Residue replacements in a minibinder against HisF

The binder covers a surface of strands, neighbouring helices and loops on HisF, a subunit of imidazole glycerol phosphate synthase from Gammaproteobacteria. All structures and binding effects described here, however believable, are computed rather than measured.

Target sequence: MIFRSASQAGSKAFEDASQILTFGADKISINSPALADPDLISRLADRFGVQCIVVGIDTWFDVESDSYQVYQFTGDEQRTKATTWQTVDWVKEVQKRGAGEIVLNMMNQDGVRNGYDLRQLKLIRDVCHVPLIASGGAGTPEHFLEAFRDADVDGALAASVFHKQIINIGDLKRYLSQQGVEIRLC

Starting binder, 94 residues: MSRLRFLASDDEEGIEEMIDALEDALEILRRLRRMRVSKKRIELYAAILDEDGDIVDSASLTIELGDDEEDYNRSIDEAIDEVREAIRELRRRR

Backbone model:
């Protein structure tokens, strides 16, 4: 499965995501483009089906407001910023617009390896009626077990690795053209 | 029933990271075999992120689980075999 955040809004974001799915990706993940234009979720879902559309959500517990808030551009410290969305409200909105799966990236726990925010996962599970994937915070297999047992998630990120590299469009296009053949190579 | 799909970069670092992620998936599968979740379908994936937080490499494993013990165990065991074969293939490429 391939998740990609498109950085541009409007018709270019739709075209880029459509090409990824047309070239045989099972699902596409969008994050910041959906925040910039939530109609993108509905347009992609109408074209390809809700089961193909994953919305990634970066969530942060804000002590001042005592709430979980959605952030965007979280891969770049200079661009990372809060949105006006509380996480519960955005989870409801993306489902209404046609998201078929949600990946919840718990920023406070990400890279700390002390486990998931089980309280948040339980809160989100109550309003999330599509597959819910836990991300951020896992350091041991027991942490994954907690998410399934205690928060009733549908999946979890198995990798705990963050590493930096520069992506270009050519590499992504080549990857998509090779998908499905590569269980024995790459 | 299970289906493993993955992309790995050609460089040695990307291959090593994907192997590590797939080994983590094996441990989760062993735990799920013992724990026996009641879901009919689960999804595990490993992702390698770039500096912007975008996924550049991924493996995804979707498992359709049966209700009875034999079908459940078979589905998990098949997923384990697929992941082990993927790890062996990636190791041959290093």
């Amino acid at each position: 499965m391939i998740f990609r955040s498109a950085s541009q809004a409007g018709s270019k974001a739709f075209e880029d995501a459509s090409q990824i799915l047309t070239f045989g990706a099972d699902k596409i993940s969008i994050n910041s483009p959906a925040l910039a234009d939530p109609d993108l979720i509905s347009r992609l879902a109408d074209r390809f089906g809700v089961q193909c559309i994953v919305v990634g959500i970066d969530t942060w517990f804000d002590v001042e407001s005592d709430s979980y808030q959605v952030y965007q551009f979280t891969g770049d410290e200079q661009r990372t910023k809060a949105t006006t969305w509380q996480t519960v409200d955005w989870v409801k909105e993306v489902q209404k617009r046609g998201a078929g799966e949600i990946v919840l990236n718990m920023m406070n726990q990400d890279g700390v390896r002390n486990g998931y925010d089980l309280r948040q996962l339980k809160l989100i599970r109550d309003v999330c009626h599509v597959p819910l994937i836990a991300s951020g915070g896992a350091g041991t297999p027991e942490h994954f077990l907690e998410a399934f047992r205690d928060a009733d998630v549908d999946g979890a990120l198995a990798a705990s690795v963050f590493h930096k590299q520069i992506i270009n469009i050519g590499d992504l296009k080549r990857y998509l053209s090779q998908q499905g053949v590569e269980i024995r190579l790459c | 029933m299970s289906r493993l799909r993955f992309l790995a970069s050609d460089d040695e670092e990307g291959i090593e990271e994907m192997i590590d992620a797939l080994e983590d998936a094996l441990e989760i599968l062993r735990r799920l075999r013992r724990m026996r979740v009641s879901k009919k379908r689960i999804e595990l994936y490993a992702a390698i992120l770039d500096e912007d937080g975008d996924i550049v490499d991924s493996a995804s494993l979707t498992i359709e689980l049966g209700d009875d013990e034999e079908d459940y165990n078979r589905s998990i065991d098949e997923a384990i075999d697929e992941v082990r074969e993927a790890i062996r293939e990636l190791r041959r490429r290093r």

Each candidate is made from, and compared with, the parent, meaning the best design so far. Replacements are always in the binder.

Would R5I+L7A strengthen the binder's modelled grip? In a binder loop, Arg5 forms a salt bridge with target Asp26, and Leu7 rests against target Tyr175.

Result: No, the predicted grip weakens, and the parent stays. No reliable pose emerges, but losing a charge pair and shortening a hydrophobic side chain may both cost something.

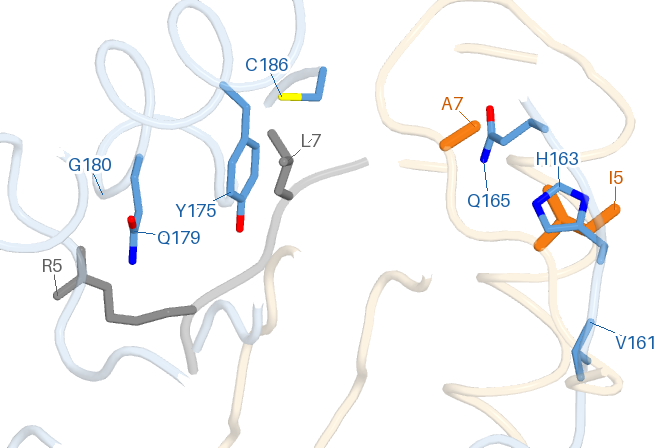
R5I+L7A overlaid on the parent's pose near target Tyr175 and Gln179, with old side chains gray, new ones orange and target residues blue. The close-ups each come from a single predicted structure, whose polar contacts are dashed; the description keeps to bonds found in a majority of the models.

Is K39R+Y45R an upgrade? Loop residue Lys39 pairs with target Asp152 and Asp154. Tyr45, in the binder's first strand, lies against target Ile133 and Leu157.

Result: No, a predicted downgrade, with no dependable pose. Arginine preserves the charge at 39 but probably suits the hydrophobic surface at 45 poorly.

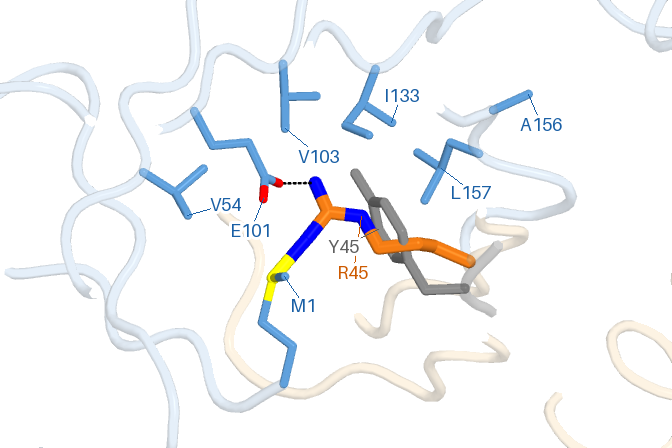
Y45R near target Glu101, Ile133 and Leu157.

Would I15Y+A25F+K39H+Y45F disrupt predicted binding? Ile15 and Ala25, in the binder's first helix, have no steady target contact, while Lys39 and Tyr45 sit as before.

Result: Yes, modelled binding is severely disrupted, and the pose is uncertain. Mostly neutral histidine may forfeit the salt bridges, and the new rings could crowd the helix.

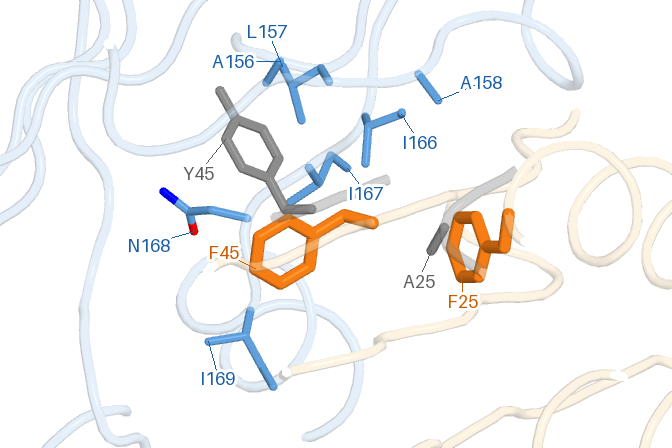
Y45F+A25F, with target Leu157, Ile166 and Ile167.

Might E17Q+M35Y+E51H+R93Y be predicted to bind more poorly? First-helix Glu17 touches target Val161. In the loops, Met35 meets target Leu145 and Arg149, and Glu51 meets target Lys164. Second-helix Arg93 has no steady target partner.

Result: No, it is expected to bind better and becomes the parent. In a shifted pose, Gln17 hydrogen-bonds to target Ser160, and His51 to the backbone of target Phe162. Tyr35 touches target Leu145, Tyr93 stays free, and binder Glu13 gains bonds to the target backbone. Closer engagement of this target loop may explain the gain, though no replacement is isolated.

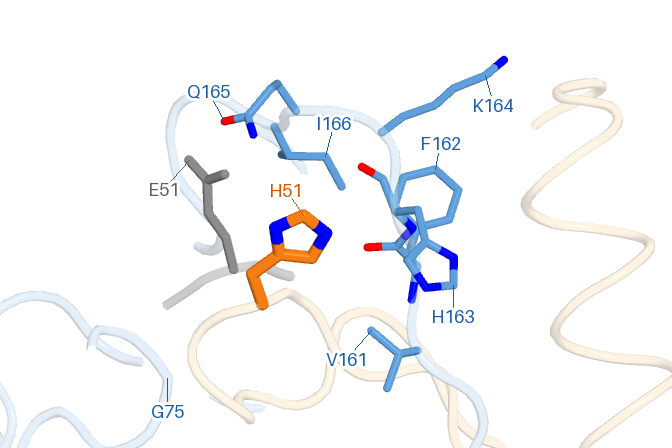
E51H near target Phe162, His163 and Lys164.

Is complex formation favoured or disfavoured by D11Y+I28M+Y35S+V37Y? Loop residue Asp11 lacks steady contact. Helical Ile28 and loop residues Tyr35 and Val37 cover target Phe144, Leu145 and Phe148, respectively.

Result: Strongly disfavoured in the prediction, with no trustworthy pose. Reshaping these side chains together probably spoils their fit to the hydrophobic face of the target helix.

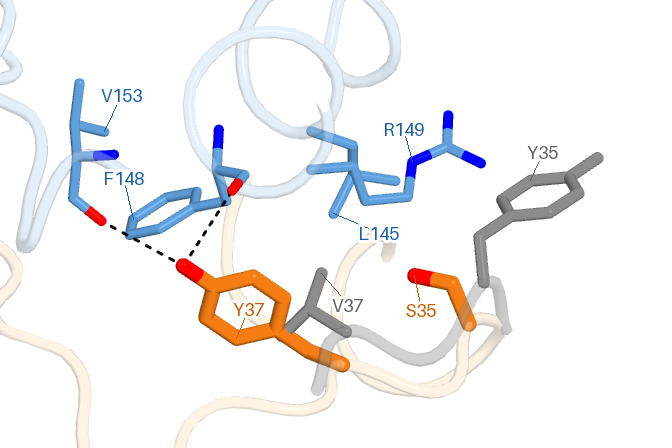
V37Y+Y35S beside target Leu145 and Phe148.

Would H51E+S58I tighten the binder's predicted hold? His51 bonds to the target backbone at Phe162, and second-strand Ser58 does so at Phe3.

Result: No, the computed hold is much weaker. Ile58 settles against target Phe3, but the pose shifts, Glu51 finds no steady partner, and binder Glu13 loses contacts with target Phe162 and His163. Removing the histidine may cost the binder an anchor on that loop.

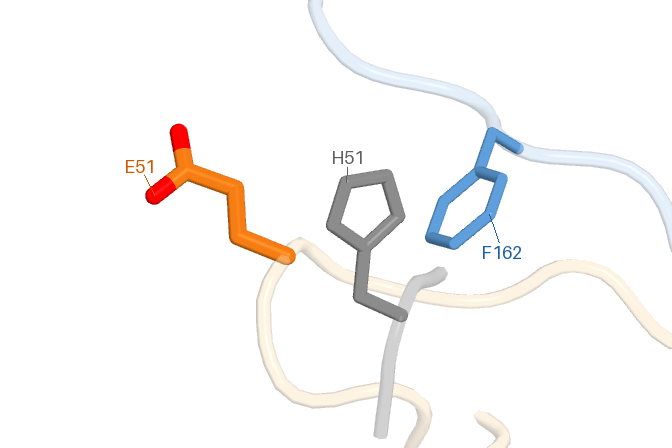
H51E near target Phe162, with the parent overlaid on the new pose.

Is I48V+S58I an upgrade? First-strand Ile48 touches target Phe162, and Ser58 still bonds to the backbone of target Phe3.

Result: Yes, a predicted upgrade, and the new parent. Val48 keeps its contact and Ile58 lies against target Phe3, a plausible hydrophobic match, although binder Glu13 again loses contacts. Since the previous candidate also carries S58I, its decline more likely reflects H51E.

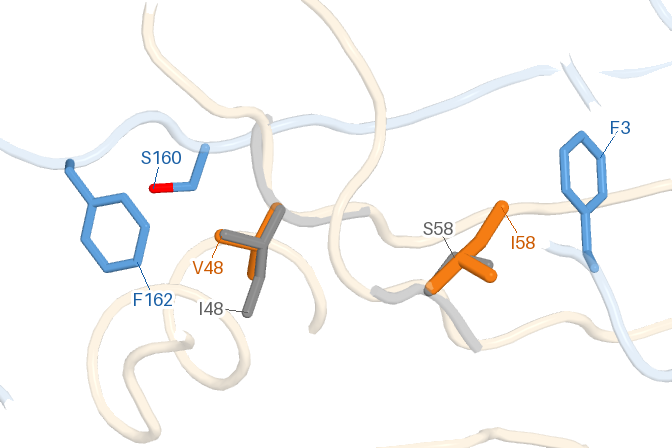
S58I+I48V near target Phe3 and Phe162, with the parent overlaid on the new pose.

Would L49W+H51D+D52Y+R94M disrupt modelled binding? First-strand Leu49 touches target Ala159 and Val161 and pairs with the Ser160 backbone. His51 now bonds to the target backbone at Gly75 and Asp76, neighbouring Asp52 forms a salt bridge with target Arg79, and terminal Arg94 is free.

Result: Yes, predicted binding suffers greatly. The pose moves, Trp49, Asp51 and Met94 lack steady contacts, and Tyr52 meets target Ser5. Lost backbone pairing and the missing salt bridge are likely contributors.

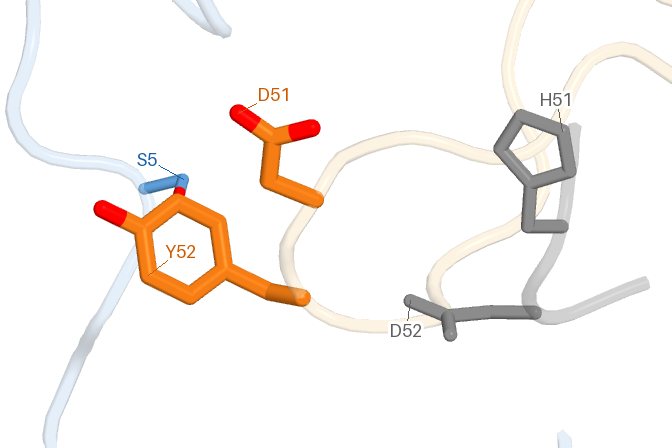
D52Y+H51D near target Ser5, with the parent overlaid on the new pose.

Might D50F+R94S be predicted to bind more poorly? Loop residue Asp50 only grazes target Gly75 and Val161, and Arg94 has no steady target contact.

Result: Yes, far poorer binding is expected, and no reliable pose is found. The sparse old contacts do not explain this.

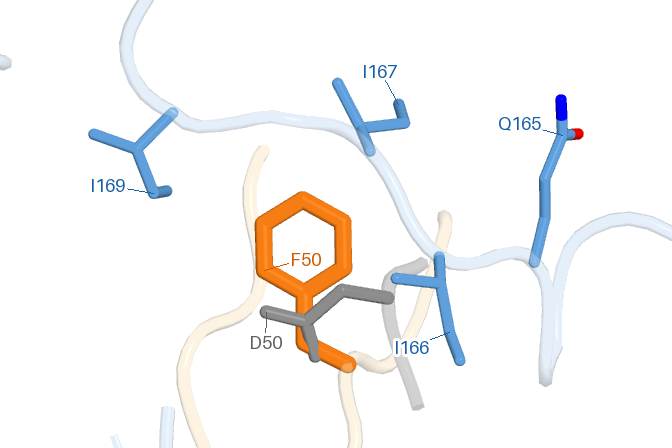
D50F near target Gln165, Ile166 and Ile167.

Is complex formation favoured or disfavoured by E16I+I58N? First-helix Glu16 makes no lasting contact, while Ile58 leans on target Phe3.

Result: Heavily disfavoured in the model, with the pose unresolved. Polar asparagine is probably a poor partner for phenylalanine, though E16I may contribute.

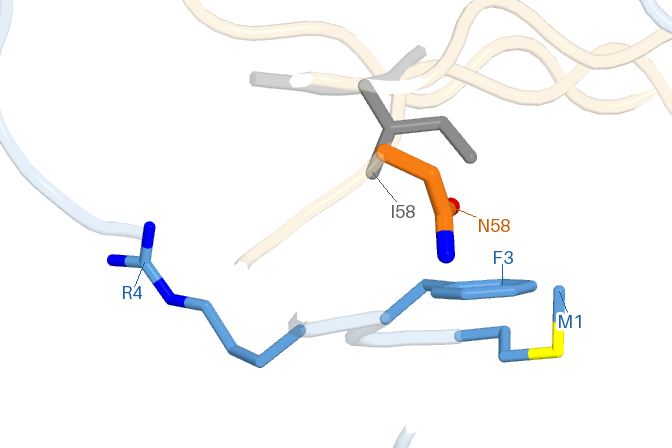
I58N overlaid on the parent's pose near target Phe3.

Would G14Y+Q17A strengthen the computed grip? In the first helix, Gly14 scarcely reaches target Phe162, while Gln17 bonds to target Ser160 and touches Val161 and Phe162 beside it.

Result: Yes, predicted binding strengthens, making this the parent. Tyr14 lies against target Phe162, and binder Asp11 gains a salt bridge with target Lys164. Added aromatic contact may outweigh the hydrogen bond that Ala17 gives up.

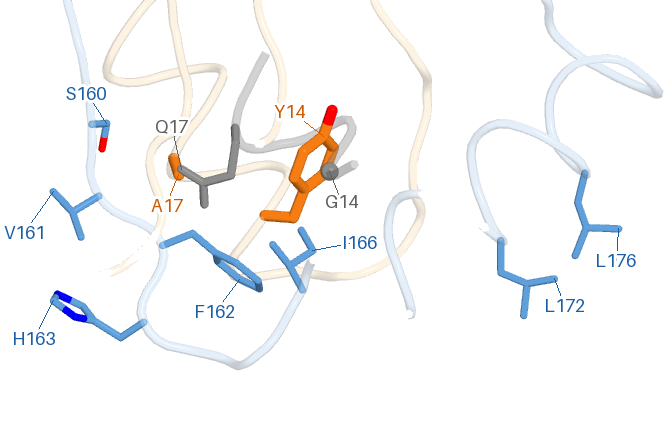
Q17A+G14Y beside target Ser160, Val161 and Phe162.

Is V48I+L49E an upgrade? Val48 touches target Phe162, while Leu49 touches target Ala159 and pairs with the target backbone at Ser160 and Phe162.

Result: No, a computed downgrade. These contacts all persist, so they offer little explanation. Placing a charge against nonpolar target Ala159 may be costly.

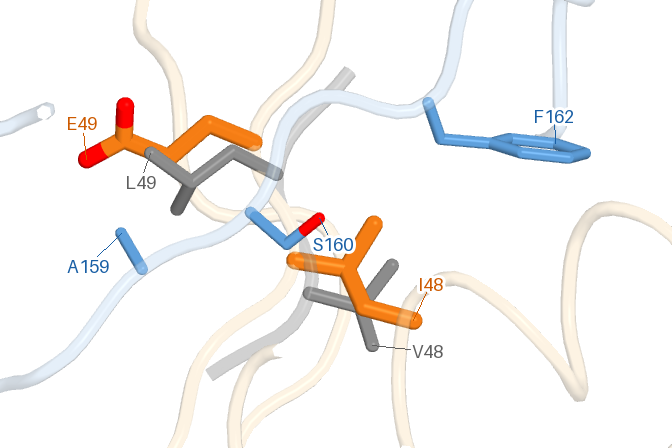
L49E+V48I beside target Ala159, Ser160 and Phe162.

Would L7K+A17S disrupt predicted binding? Leu7 now lacks a steady partner, and Ala17 just brushes target Ser160 and Val161.

Result: No, modelled binding looks undisturbed, and the parent stays. Lys7 reaches target Gly180 and Ser17 remains in light contact, apparently adding little.

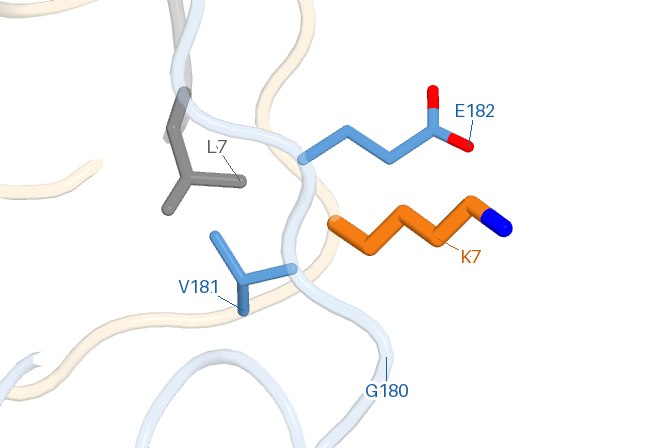
L7K near target Gly180, with the parent overlaid on the new pose.

Might Y35Q+V48L be expected to bind more poorly? Tyr35 rests on target Leu145, and Val48 on target Phe162.

Result: No, similar binding is predicted, and the parent is kept. Gln35 and Leu48 retain the same partners, suggesting some latitude at both positions.

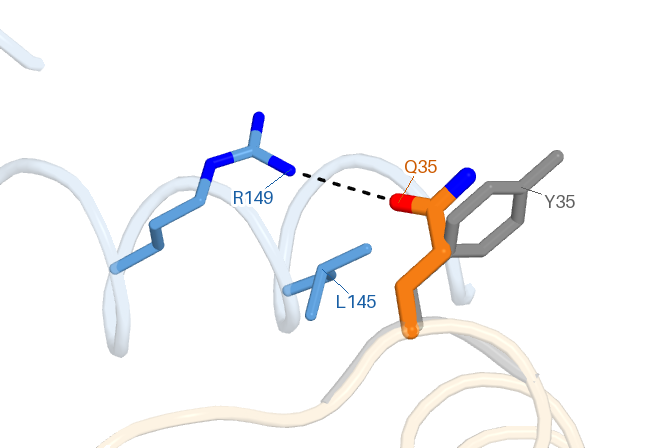
Y35Q beside target Leu145 and Arg149.

Is complex formation favoured or disfavoured by F6S+L44A? Loop residue Phe6 contacts target Ile183, and first-strand Leu44 contacts target Ala156.

Result: Strongly disfavoured, according to the prediction, with no dependable pose. Removing hydrophobic bulk could undermine both the interface and the binder's own fold.

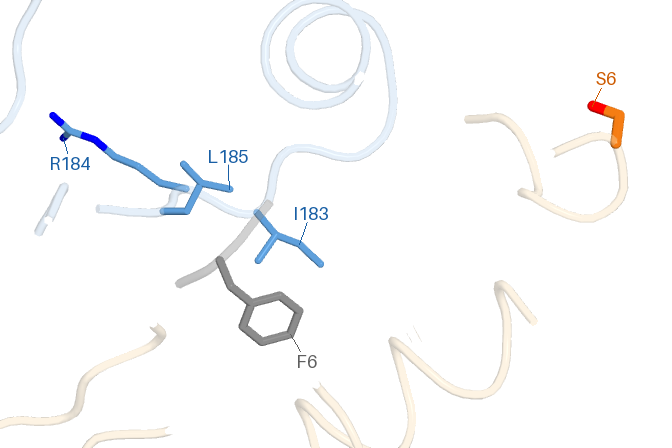
F6S overlaid on the parent's pose near target Ile183 and Leu185.

Would A17E+Y93R strengthen the predicted grip? Ala17 skims target Ser160 and Val161, and Tyr93 now touches target Val181.

Result: Yes, computed binding strengthens, and both returns to the starting residues are kept. Glu17 hydrogen-bonds to target Ser160 and presses against target Val161, while Arg93 has no steady contact. Binder Glu13 regains a bond to the backbone of target Lys164. The longer polar reach at 17 plausibly helps, though it is not tested alone.

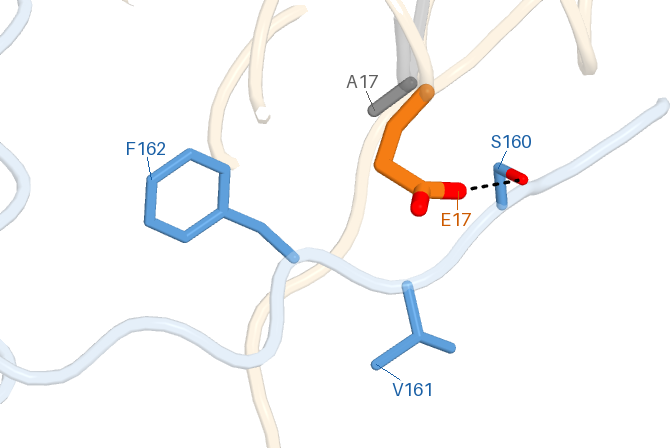
A17E beside target Ser160, Val161 and Phe162.

This candidate is the best overall. It carries G14Y+M35Y+I48V+E51H+S58I and is predicted to bind far better than the start, with a confidently modelled interface.

Final sequence: MSRLRFLASDDEEYIEEMIDALEDALEILRRLRRYRVSKKRIELYAAVLDHDGDIVDIASLTIELGDDEEDYNRSIDEAIDEVREAIRELRRRR

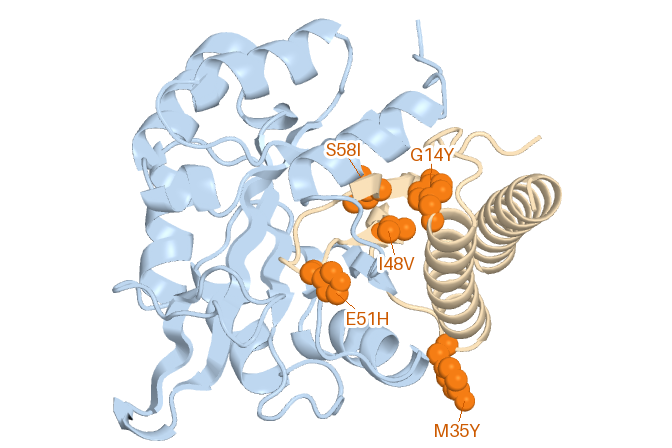
The final complex, with the target pale blue, the binder pale orange and side chains that differ from the start as orange spheres.

The predictions favour a binder strand, positions 43 to 49, whose backbone pairs with target residues 154 to 162 and which retains Leu44, Tyr45 and Leu49. Around target Phe162, they favour an aromatic ring at binder position 14 and an aliphatic side chain at 48, supported by a long hydrogen-bonding residue at 17 and histidine at 51. Binder Ile58 suits target Phe3, while binder Ile28, Leu32 and Ile42, with tyrosine or glutamine at 35, cover the hydrophobic target helix. Binder Lys39, Asp11 and Asp52 supply complementary charges.

Because replacements come in groups, the cautions are inferences too. The predictions favour avoiding charge at binder positions 45 and 49, acids at 51, asparagine at 58, small side chains at 6 and 44, and new aromatic bulk at 37, 49, 50 and 52.